The target was a DUF6894 family protein from Bradyrhizobium sp. LHD-71, or possibly one domain of it. Its site spanned a helical face, a short piece of strand and loops rich in acidic residues.

The target sequence was: MPRYFFNVYNGTERHVDDVGEVLLGCREAWHEATISAGQSLRGLDGKLLLGSDWCMEVLDESGHKLYSLHVSATVHE

The binder was an antibody Fv, which began as: VH: QVQLVESGGGLVKPGGSLRLSCAASGFTFSDAVMNWVRQAPGKGLEWVGRIISNGGDVTTDHAAPVKGRFAISRDDSENTLYLQMNSLKTEDTAVYYCTTKLSIKGAPDFRILNVWGQGTMVTVSS VL: DIQMTQSPSSLSASVGDRVTITCRAGQSVDFLLNWYQQKPGKAPKLLIYAADNLQSGVPSRFSGSGSGTDFTLTISSLQREDFATYYCQQGYDTYSFGGGTKVEIK

Predicted complex (target, then binder):
């Protein structure tokens, strides 16, 4: 019955998940986050990743942050 | 298998009220975010609203044209979604679909609608 | 609501044709753009979710592309069963649908 929420900061905007997903527990929420992050990063198509921090936050129904997944990229000359 | 069946459509005069039902089967209804989408004859699709069940509490959102006139509710023990429509206008004439997202991994809050009922027709006419 | 503009509003095509339908969002919706097919008298059917992911059971002749504001649905070789109306829908902040594209037999 627990519902988990997956907020994303894509370097310019924060996308707040007001829908959420019902998952068996926090382990399943982490697995969902990793799959979702992969889809989200692929969808950026290289446009926002460099020069911006990308972050996914996983929250429970009480608004407690369970996980943060951060992706950063660095340009080297 | 997964099925959504709408009912309760019909003819009603402007200013009247009507209550639509959507019977759900084949999935855990209480886990699903349920939506109403309508389509006026010969026109496109229009989202009407949604309802989310969280630990016994519900959260609803409605599209601006129906806010204050329509109310979405659900009975999770009966696997049934409802749409109460009040102060109906001729512009509310449409087929009303219930719809939801099921079985898509890695797509939280992507607002995907992959399960649909066949719709019920509401006609608001003098 | 984010304005979703589909073009063309209708087109005529023959079996075997390549068909391209476009959808433009009034502001960026990232990749959160879904495509639906609707045949007369039937409920909509999801084809593509999140810009380019093919829904299970949808033929590979359907494909999607795009991000940000400009998106495309392509049917590589139109079949008789593909004559329908197609809708885009942004999932970024609400459920806004495009006006639809009717694909008719020539």
């Amino acid at each position: 019955m627990p519902r988990y929420f997956f907020n994303v900061y894509n370097g310019t905007e924060r996308h707040v998940d007001d829908v959420g997903e019902v998952l068996l527990g926090c382990r399943e929420a982490w697995h969902e986050a990793t799959i979702s992050a992969g889809q989200s990063l692929r969808g950026l198509d290289g446009k926002l990743l460099l020069g911006s921090d990308w972050c996914m936050e996983v929250l429970d129904e009480s608004g407690h942050k369970l996980y943060s997944l951060h992706v950063s990229a660095t340009v080297h000359e | 298998q997964v099925q959504l069946v709408e009912s309760g459509g019909g003819l009603v005069k402007p200013g009247g009220s009507l209550r639509l039902s959507c019977a759900a089967s084949g999935f855990t209804f209480s886990d699903a975010v349920m939506n109403w989408v309508r389509q006026a004859p010969g026109k496109g699709l229009e989202w009407v609203g949604r309802i989310i069940s969280n630990g016994g509490d519900v959260t609803t959102d409605h599209a601006a044209p129906v806010k204050g006139r329509f109310a979405i509710s659900r009975d999770d023990s009966e696997n049934t979604l409802y749409l109460q429509m009040n102060s109906l206008k001729t512009e509310d004439t449409a087929v009303y679909y219930c719809t939801t997202k099921l079985s898509i991994k890695g797509a939280p809050d992507f607002r995907i609608l992959n399960v649909w009922g066949q719709g019920t027709m509401v006609t608001v006419s003098s | 609501d984010i304005q979703m503009t589909q073009s063309p509003s209708s087109l005529s095509a023959s079996v075997g044709d390549r068909v391209t339908i476009t959808c433009r969002a009034g502001q960026s919706v990232d990749f959160l753009l879904n495509w639906y097919q609707q045949k007369p008298g039937k409920a909509p059917k999801l084809l593509i979710y999140a810009a380019d992911n093919l829904q299970s059971g949808v033929p590979s002749r359907f494909s999607g592309s795009g991000s940000g504001t400009d998106f495309t649905l392509t049917i590589s070789s139109l079949q008789r069963e593909d004559f329908a109306t197609y809708y885009c829908q942004q999932g970024y902040d609400t459920y806004s649908f495009g006006g639809g594209t009717k694909v008719e037999i020539k």

All structures and outcomes here were computed predictions, and real binding may differ. Numbering runs sequentially along each chain. Binder residues are marked heavy or light, and the rest are the target's.

The first mutant changed heavy asparagine 54 to glutamine and light tyrosine 49 to threonine. The asparagine had hydrogen-bonded to Arg3, and the tyrosine, a framework residue, had grazed Gln39. Predicted affinity fell. The complex could not be modelled reliably, and neither replacement could be blamed alone.

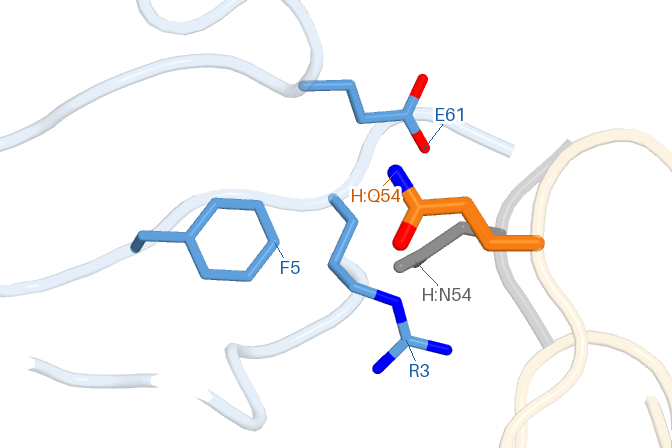
Heavy asparagine 54 (gray) to glutamine (orange), with target Arg3, Phe5 and Glu61 in blue. The close-ups each come from a single predicted structure, whose polar contacts are dashed; the discussion ignores those that don't recur across predictions.

Next came light tyrosine 92 to serine, in CDR-L3. The tyrosine had hydrogen-bonded to Glu13 and held His15 through packing and a backbone hydrogen bond. Predicted affinity fell again. No dependable structure emerged, so the loss of those contacts was only a plausible cause.

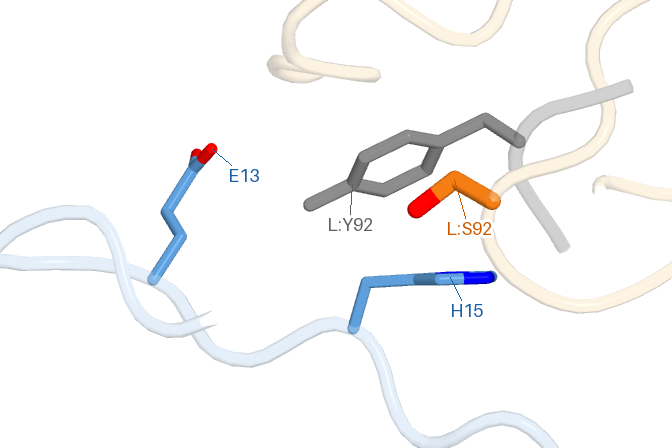
Light tyrosine 92 to serine, beside Glu13 and His15.

Heavy glycine 106 to proline altered a CDR-H3 residue with a backbone hydrogen bond to the helical Glu32. The result was a fall in predicted affinity, with the binding mode uncertain. Proline lacks an amide hydrogen and restricts the backbone, either of which could have disturbed the fit.

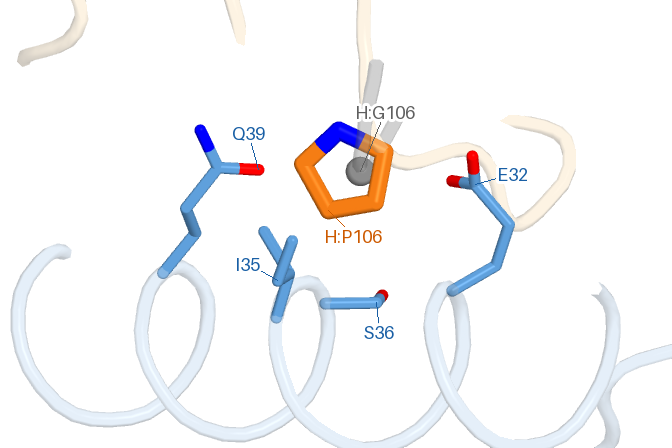
Heavy glycine 106 to proline, near Glu32, Ile35, Ser36 and Gln39.

In the same loop, heavy proline 108 to asparagine replaced a ring resting against Phe6 and Ser36. Predicted affinity held about level, and the starting design remained the current lead. The asparagine lay against Phe6 and Glu21 and hydrogen-bonded to Ser36, apparently an even trade.

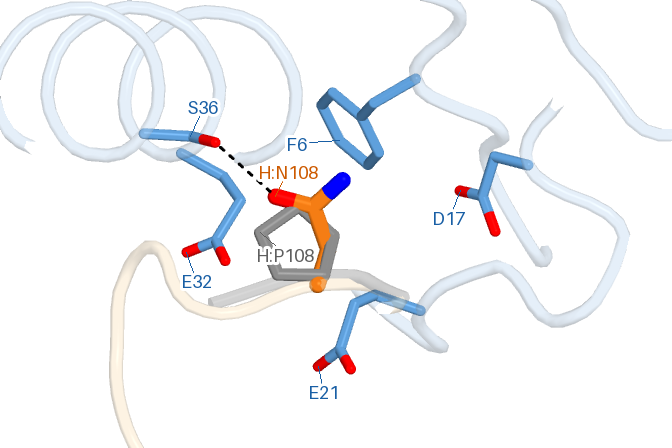
Heavy proline 108 to asparagine, with Phe6, Glu21 and Ser36.

Heavy arginine 111 to lysine changed a CDR-H3 residue that formed a salt bridge with Asp18. Predicted affinity rose, and this mutant became the current lead. The lysine kept the positive charge but only brushed Asp18, so the contacts did not explain the gain.

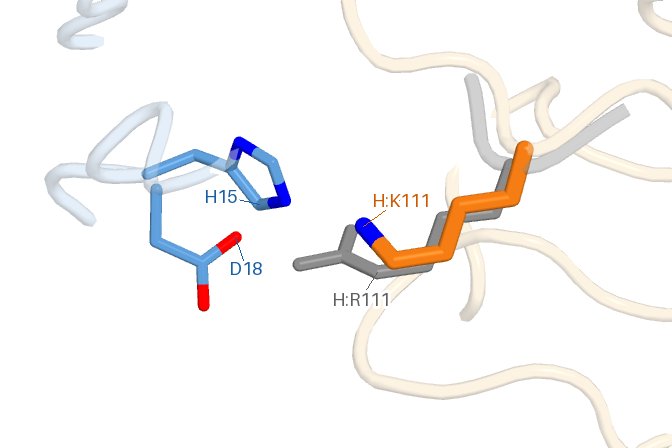
Heavy arginine 111 to lysine, near His15 and Asp18.

On this background, light tyrosine 92 to serine again removed the ring that engaged Glu13 and His15. Predicted affinity fell. The serine scarcely reached His15, and although light Ser28 gained a hydrogen bond to Glu13, light Asp30 now sat near that same acid. Lost packing and charge repulsion probably both contributed.

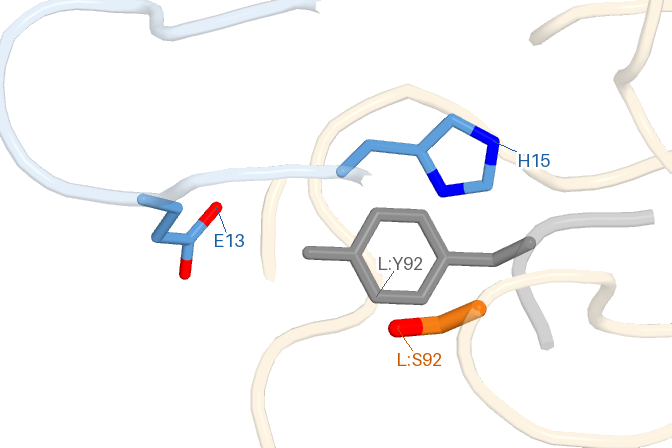
Light tyrosine 92 to serine, with Glu13 and His15.

Heavy lysine 111 to tyrosine then replaced the side chain lying just within reach of Asp18. Predicted affinity fell sharply, and the antibody could not be placed with confidence. A bulky, neutral ring presumably suited this acidic patch less than a flexible cation did.

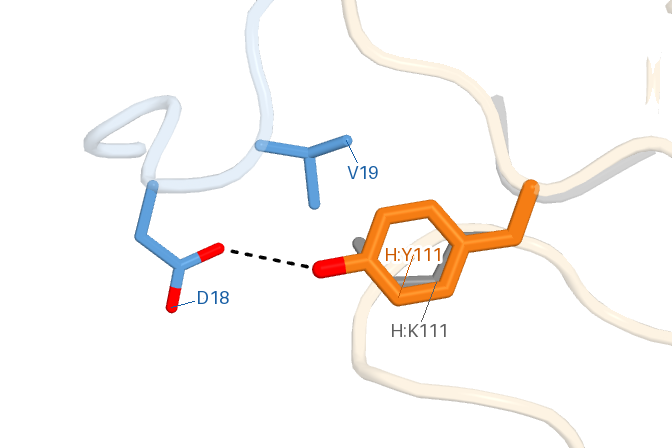
Heavy lysine 111 to tyrosine, beside Asp18 and Val19.

Heavy lysine 105 to glutamate reversed a charge in CDR-H3, at a residue with a backbone hydrogen bond to Gln39. Predicted affinity barely moved, and the replacement was not kept. The glutamate retained that bond, added one to His31 and leaned on Ile35, which suggested that charge mattered little here.

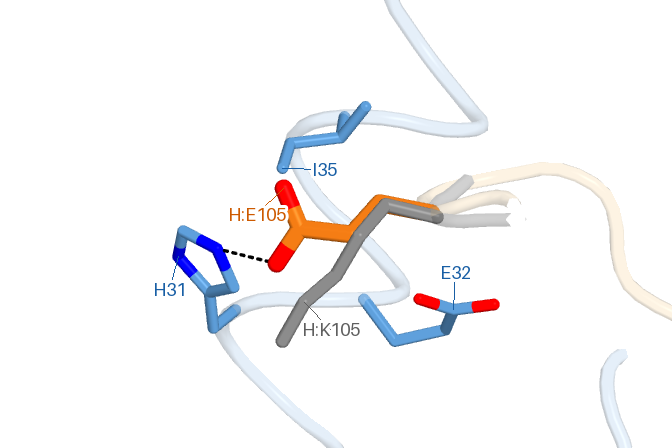
Heavy lysine 105 to glutamate, near His31, Glu32 and Ile35.

The next mutant combined heavy arginine 50 to serine, in CDR-H2, with heavy proline 108 to valine. The arginine had formed a salt bridge with Asp18, and the proline had rested on Phe6. A steep fall in predicted affinity followed, with no trustworthy structure. Losing the charge pair was a possible cause, but the valine's share could not be separated.

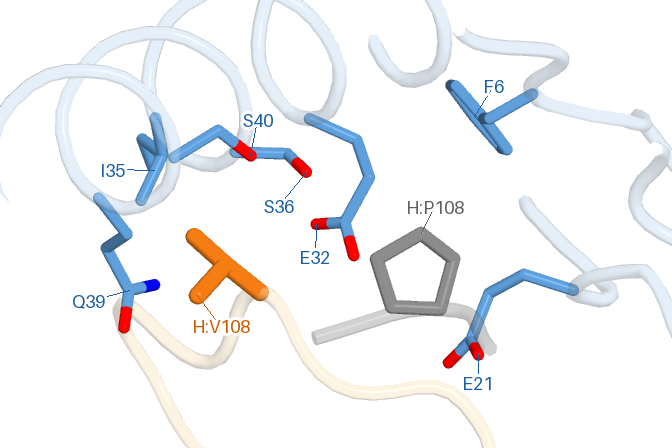
Heavy proline 108 to valine, overlaid on the earlier design's pose, near Phe6, Glu21 and Ser36.

Heavy isoleucine 52 to tyrosine enlarged a CDR-H2 residue that sat against Val19. Predicted affinity was essentially unchanged, so the current lead stood. The ring reached both Asp18 and Val19, but heavy Arg50 lost its salt bridge, perhaps cancelling the benefit.

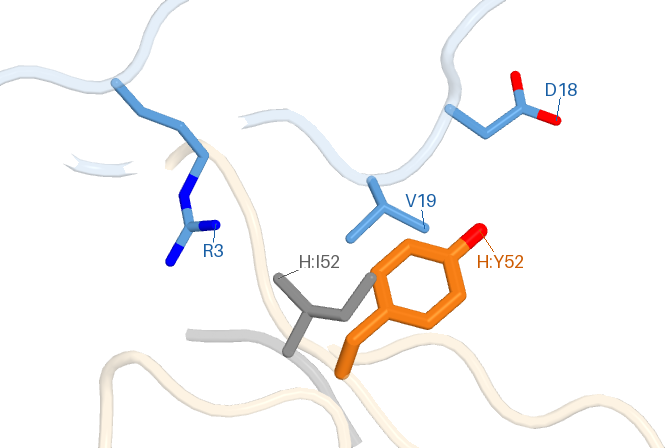
Heavy isoleucine 52 to tyrosine, with Arg3, Asp18 and Val19.

Light tyrosine 49 to serine shortened the framework residue that skimmed Gln39. Predicted affinity fell a long way, and no reliable complex was obtained. So faint a contact hardly explained this; the ring may instead have supported the neighbouring loops, which would also fit the earlier threonine mutant.

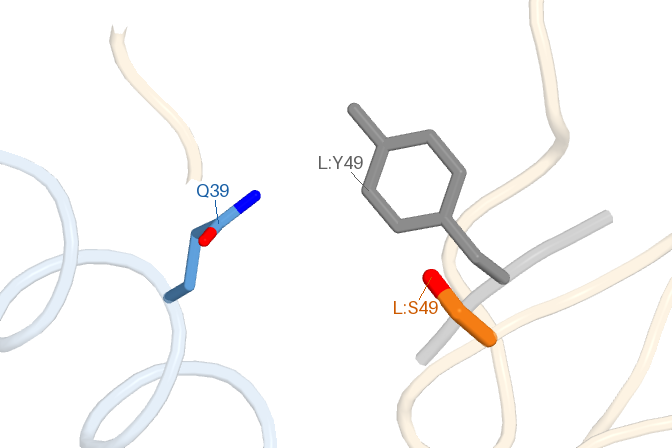
Light tyrosine 49 to serine, beside Gln39.

Heavy aspartate 31 to proline, in CDR-H1, came together with heavy glycine 106 to arginine. The aspartate had touched Val22 and made a backbone hydrogen bond to Arg3, while the glycine had backbone bonds to Glu32 and Gln39. Predicted affinity stayed about the same, and neither was carried forward. The proline preserved the aspartate's contacts. The arginine gave up Glu32 but packed and hydrogen-bonded against Gln39, and new contacts from heavy Ala107 to Phe6 and Ser36 may have compensated.

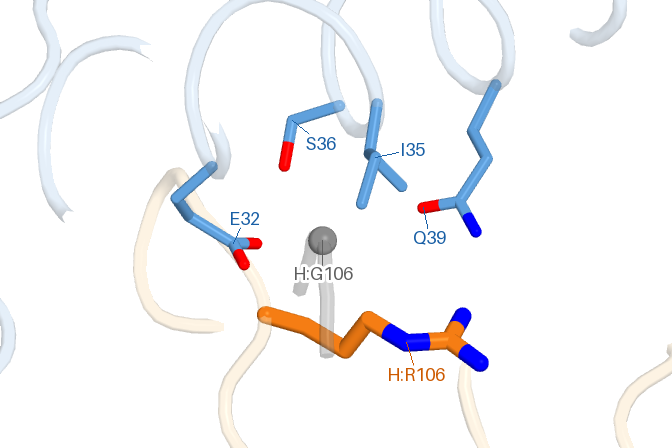
Heavy glycine 106 to arginine, with Glu32, Ile35, Ser36 and Gln39.

Another mutant paired heavy arginine 50 to lysine with light tyrosine 92 to arginine. The first position had bridged to Asp18, and the second had engaged Glu13 and His15. Predicted affinity rose, and both entered the current lead. The lysine kept its salt bridge, while the new arginine formed one with Glu13. That added charge pair was a likely reason, though neither replacement was tested alone.

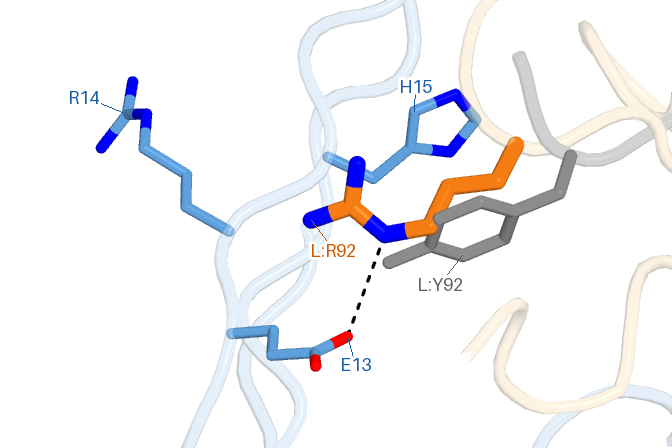
Light tyrosine 92 to arginine, near Glu13, Arg14 and His15.

Heavy aspartate 109 to glycine removed a CDR-H3 side chain that hydrogen-bonded to His15 and the backbone of Asp18. It had also pressed against Asp17 and Val19, with its charge close to both target aspartates. Predicted affinity rose, making this the current lead. The glycine made a backbone hydrogen bond to Glu21, heavy Pro108 reached Glu32, and heavy Lys111 met Val19. Relief from repulsion probably outweighed the lost bonds.

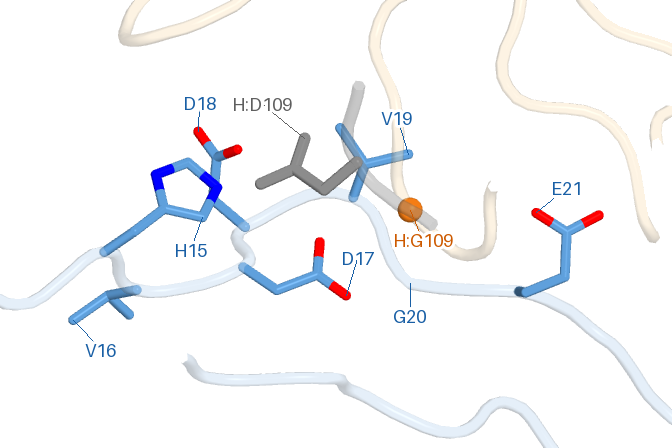
Heavy aspartate 109 to glycine, along the stretch from His15 to Glu21.

Heavy asparagine 54 to isoleucine changed a CDR-H2 residue that by now only grazed Arg3 and Phe5. There was little change in predicted affinity, and the asparagine stayed. The isoleucine nestled against Arg3, Phe5 and Glu61, but this partly charged surface may have offered little reward for a hydrophobic group.

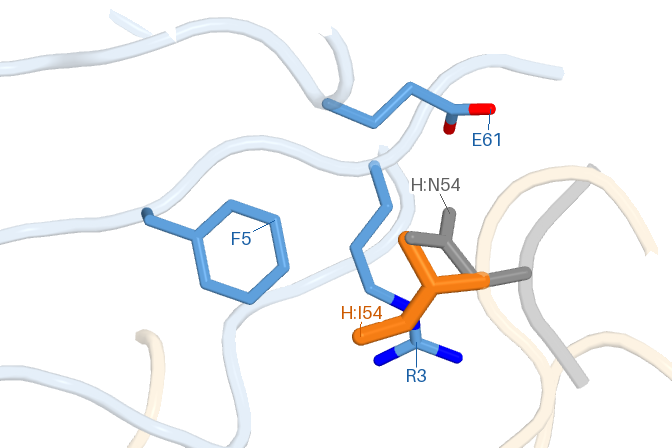
Heavy asparagine 54 to isoleucine, with Arg3, Phe5 and Glu61.

Heavy lysine 105 to leucine replaced a residue then in faint contact with His31, Glu32, Ile35 and Gln39. Predicted affinity was about steady, leaving the current lead in place. The leucine settled against Ile35, and light Asn53 regained a hydrogen bond to Arg42. As with glutamate, the position seemed tolerant.

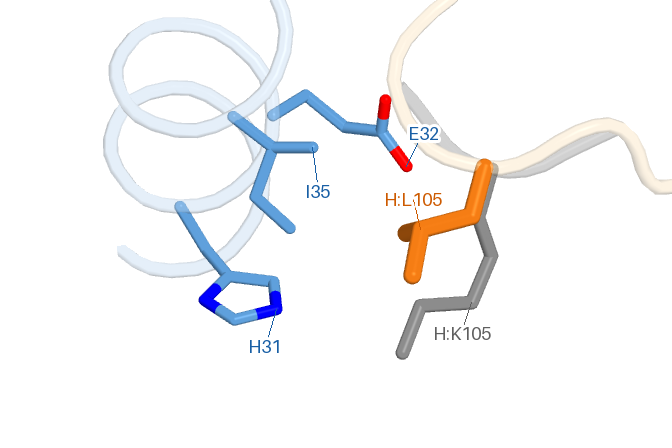
Heavy lysine 105 to leucine, beside His31, Glu32 and Ile35.

Heavy phenylalanine 110 to tryptophan enlarged a CDR-H3 ring that just reached Ser36. Predicted affinity rose, and the mutant became the current lead. The tryptophan itself only skimmed Ser36, Gln39 and Ser40, but backbone hydrogen bonds formed from heavy Lys105 to Gln39 and from heavy Gly106 to Ser36, while heavy Gly109 lost its bond to Glu21. The larger ring may have seated the loop better against the helix.

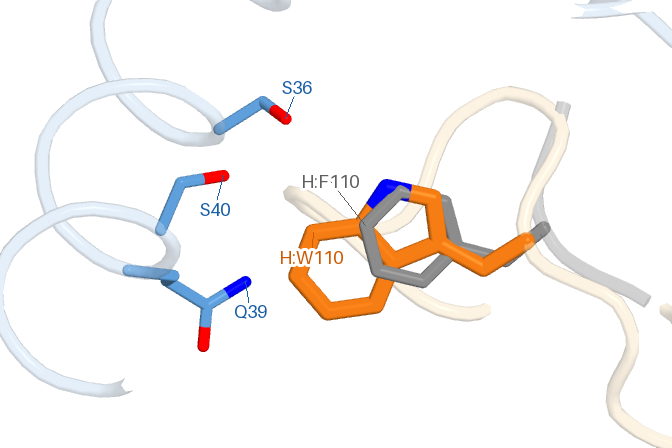
Heavy phenylalanine 110 to tryptophan, near Ser36, Gln39 and Ser40.

Heavy glycine 106 to methionine added a side chain at a position with backbone bonds to Glu32, Ser36 and Gln39. Predicted affinity fell steeply. The methionine touched Ile35, but those bonds disappeared, as did the one from heavy Lys105 to Gln39. It probably displaced the loop and, unlike arginine, offered no hydrogen bond in return.

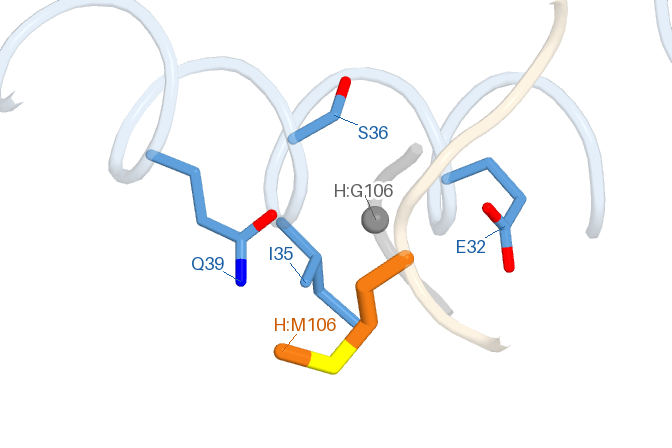
Heavy glycine 106 to methionine, beside Glu32, Ile35, Ser36 and Gln39.

The best design therefore carried heavy Lys50, heavy Gly109, heavy Trp110, heavy Lys111 and light Arg92. Its predicted affinity stood far above the start's, and its interface was modelled with confidence.

Its sequence was: VH: QVQLVESGGGLVKPGGSLRLSCAASGFTFSDAVMNWVRQAPGKGLEWVGKIISNGGDVTTDHAAPVKGRFAISRDDSENTLYLQMNSLKTEDTAVYYCTTKLSIKGAPGWKILNVWGQGTMVTVSS VL: DIQMTQSPSSLSASVGDRVTITCRAGQSVDFLLNWYQQKPGKAPKLLIYAADNLQSGVPSRFSGSGSGTDFTLTISSLQREDFATYYCQQGRDTYSFGGGTKVEIK

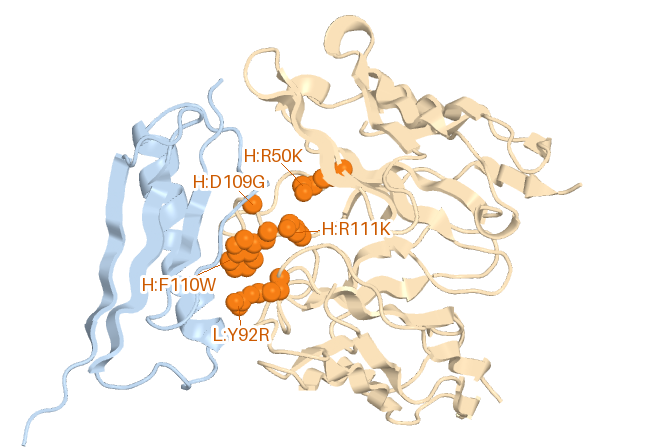
The whole final complex, with the target pale blue, the binder pale orange and the replaced side chains as orange spheres.

Above all, the predictions favored positive charge facing the target's acidic loops. In the final model, heavy Lys50 and heavy Lys111 paired with Asp18, heavy Lys101 with Glu21, and light Arg92 with Glu13, while glycine was preferred to an acid at heavy 109. Against the helix, they favored a close CDR-H3 backbone, with glycine at heavy 106, tryptophan at heavy 110 and a compact residue such as proline at heavy 108, which also covered Phe6. Light Phe31 against Ser40 and Gly43, and light Asp52 paired with Arg42, extended the interface, though neither was varied.

The predictions argued against proline or methionine at heavy 106, tyrosine at heavy 111, and small polar residues such as serine at light 49 or light 92. Extra packing at heavy 52, 54 or 105 brought no clear predicted gain, so matching charges and preserving the loop's backbone fit appeared to matter more than adding contacts.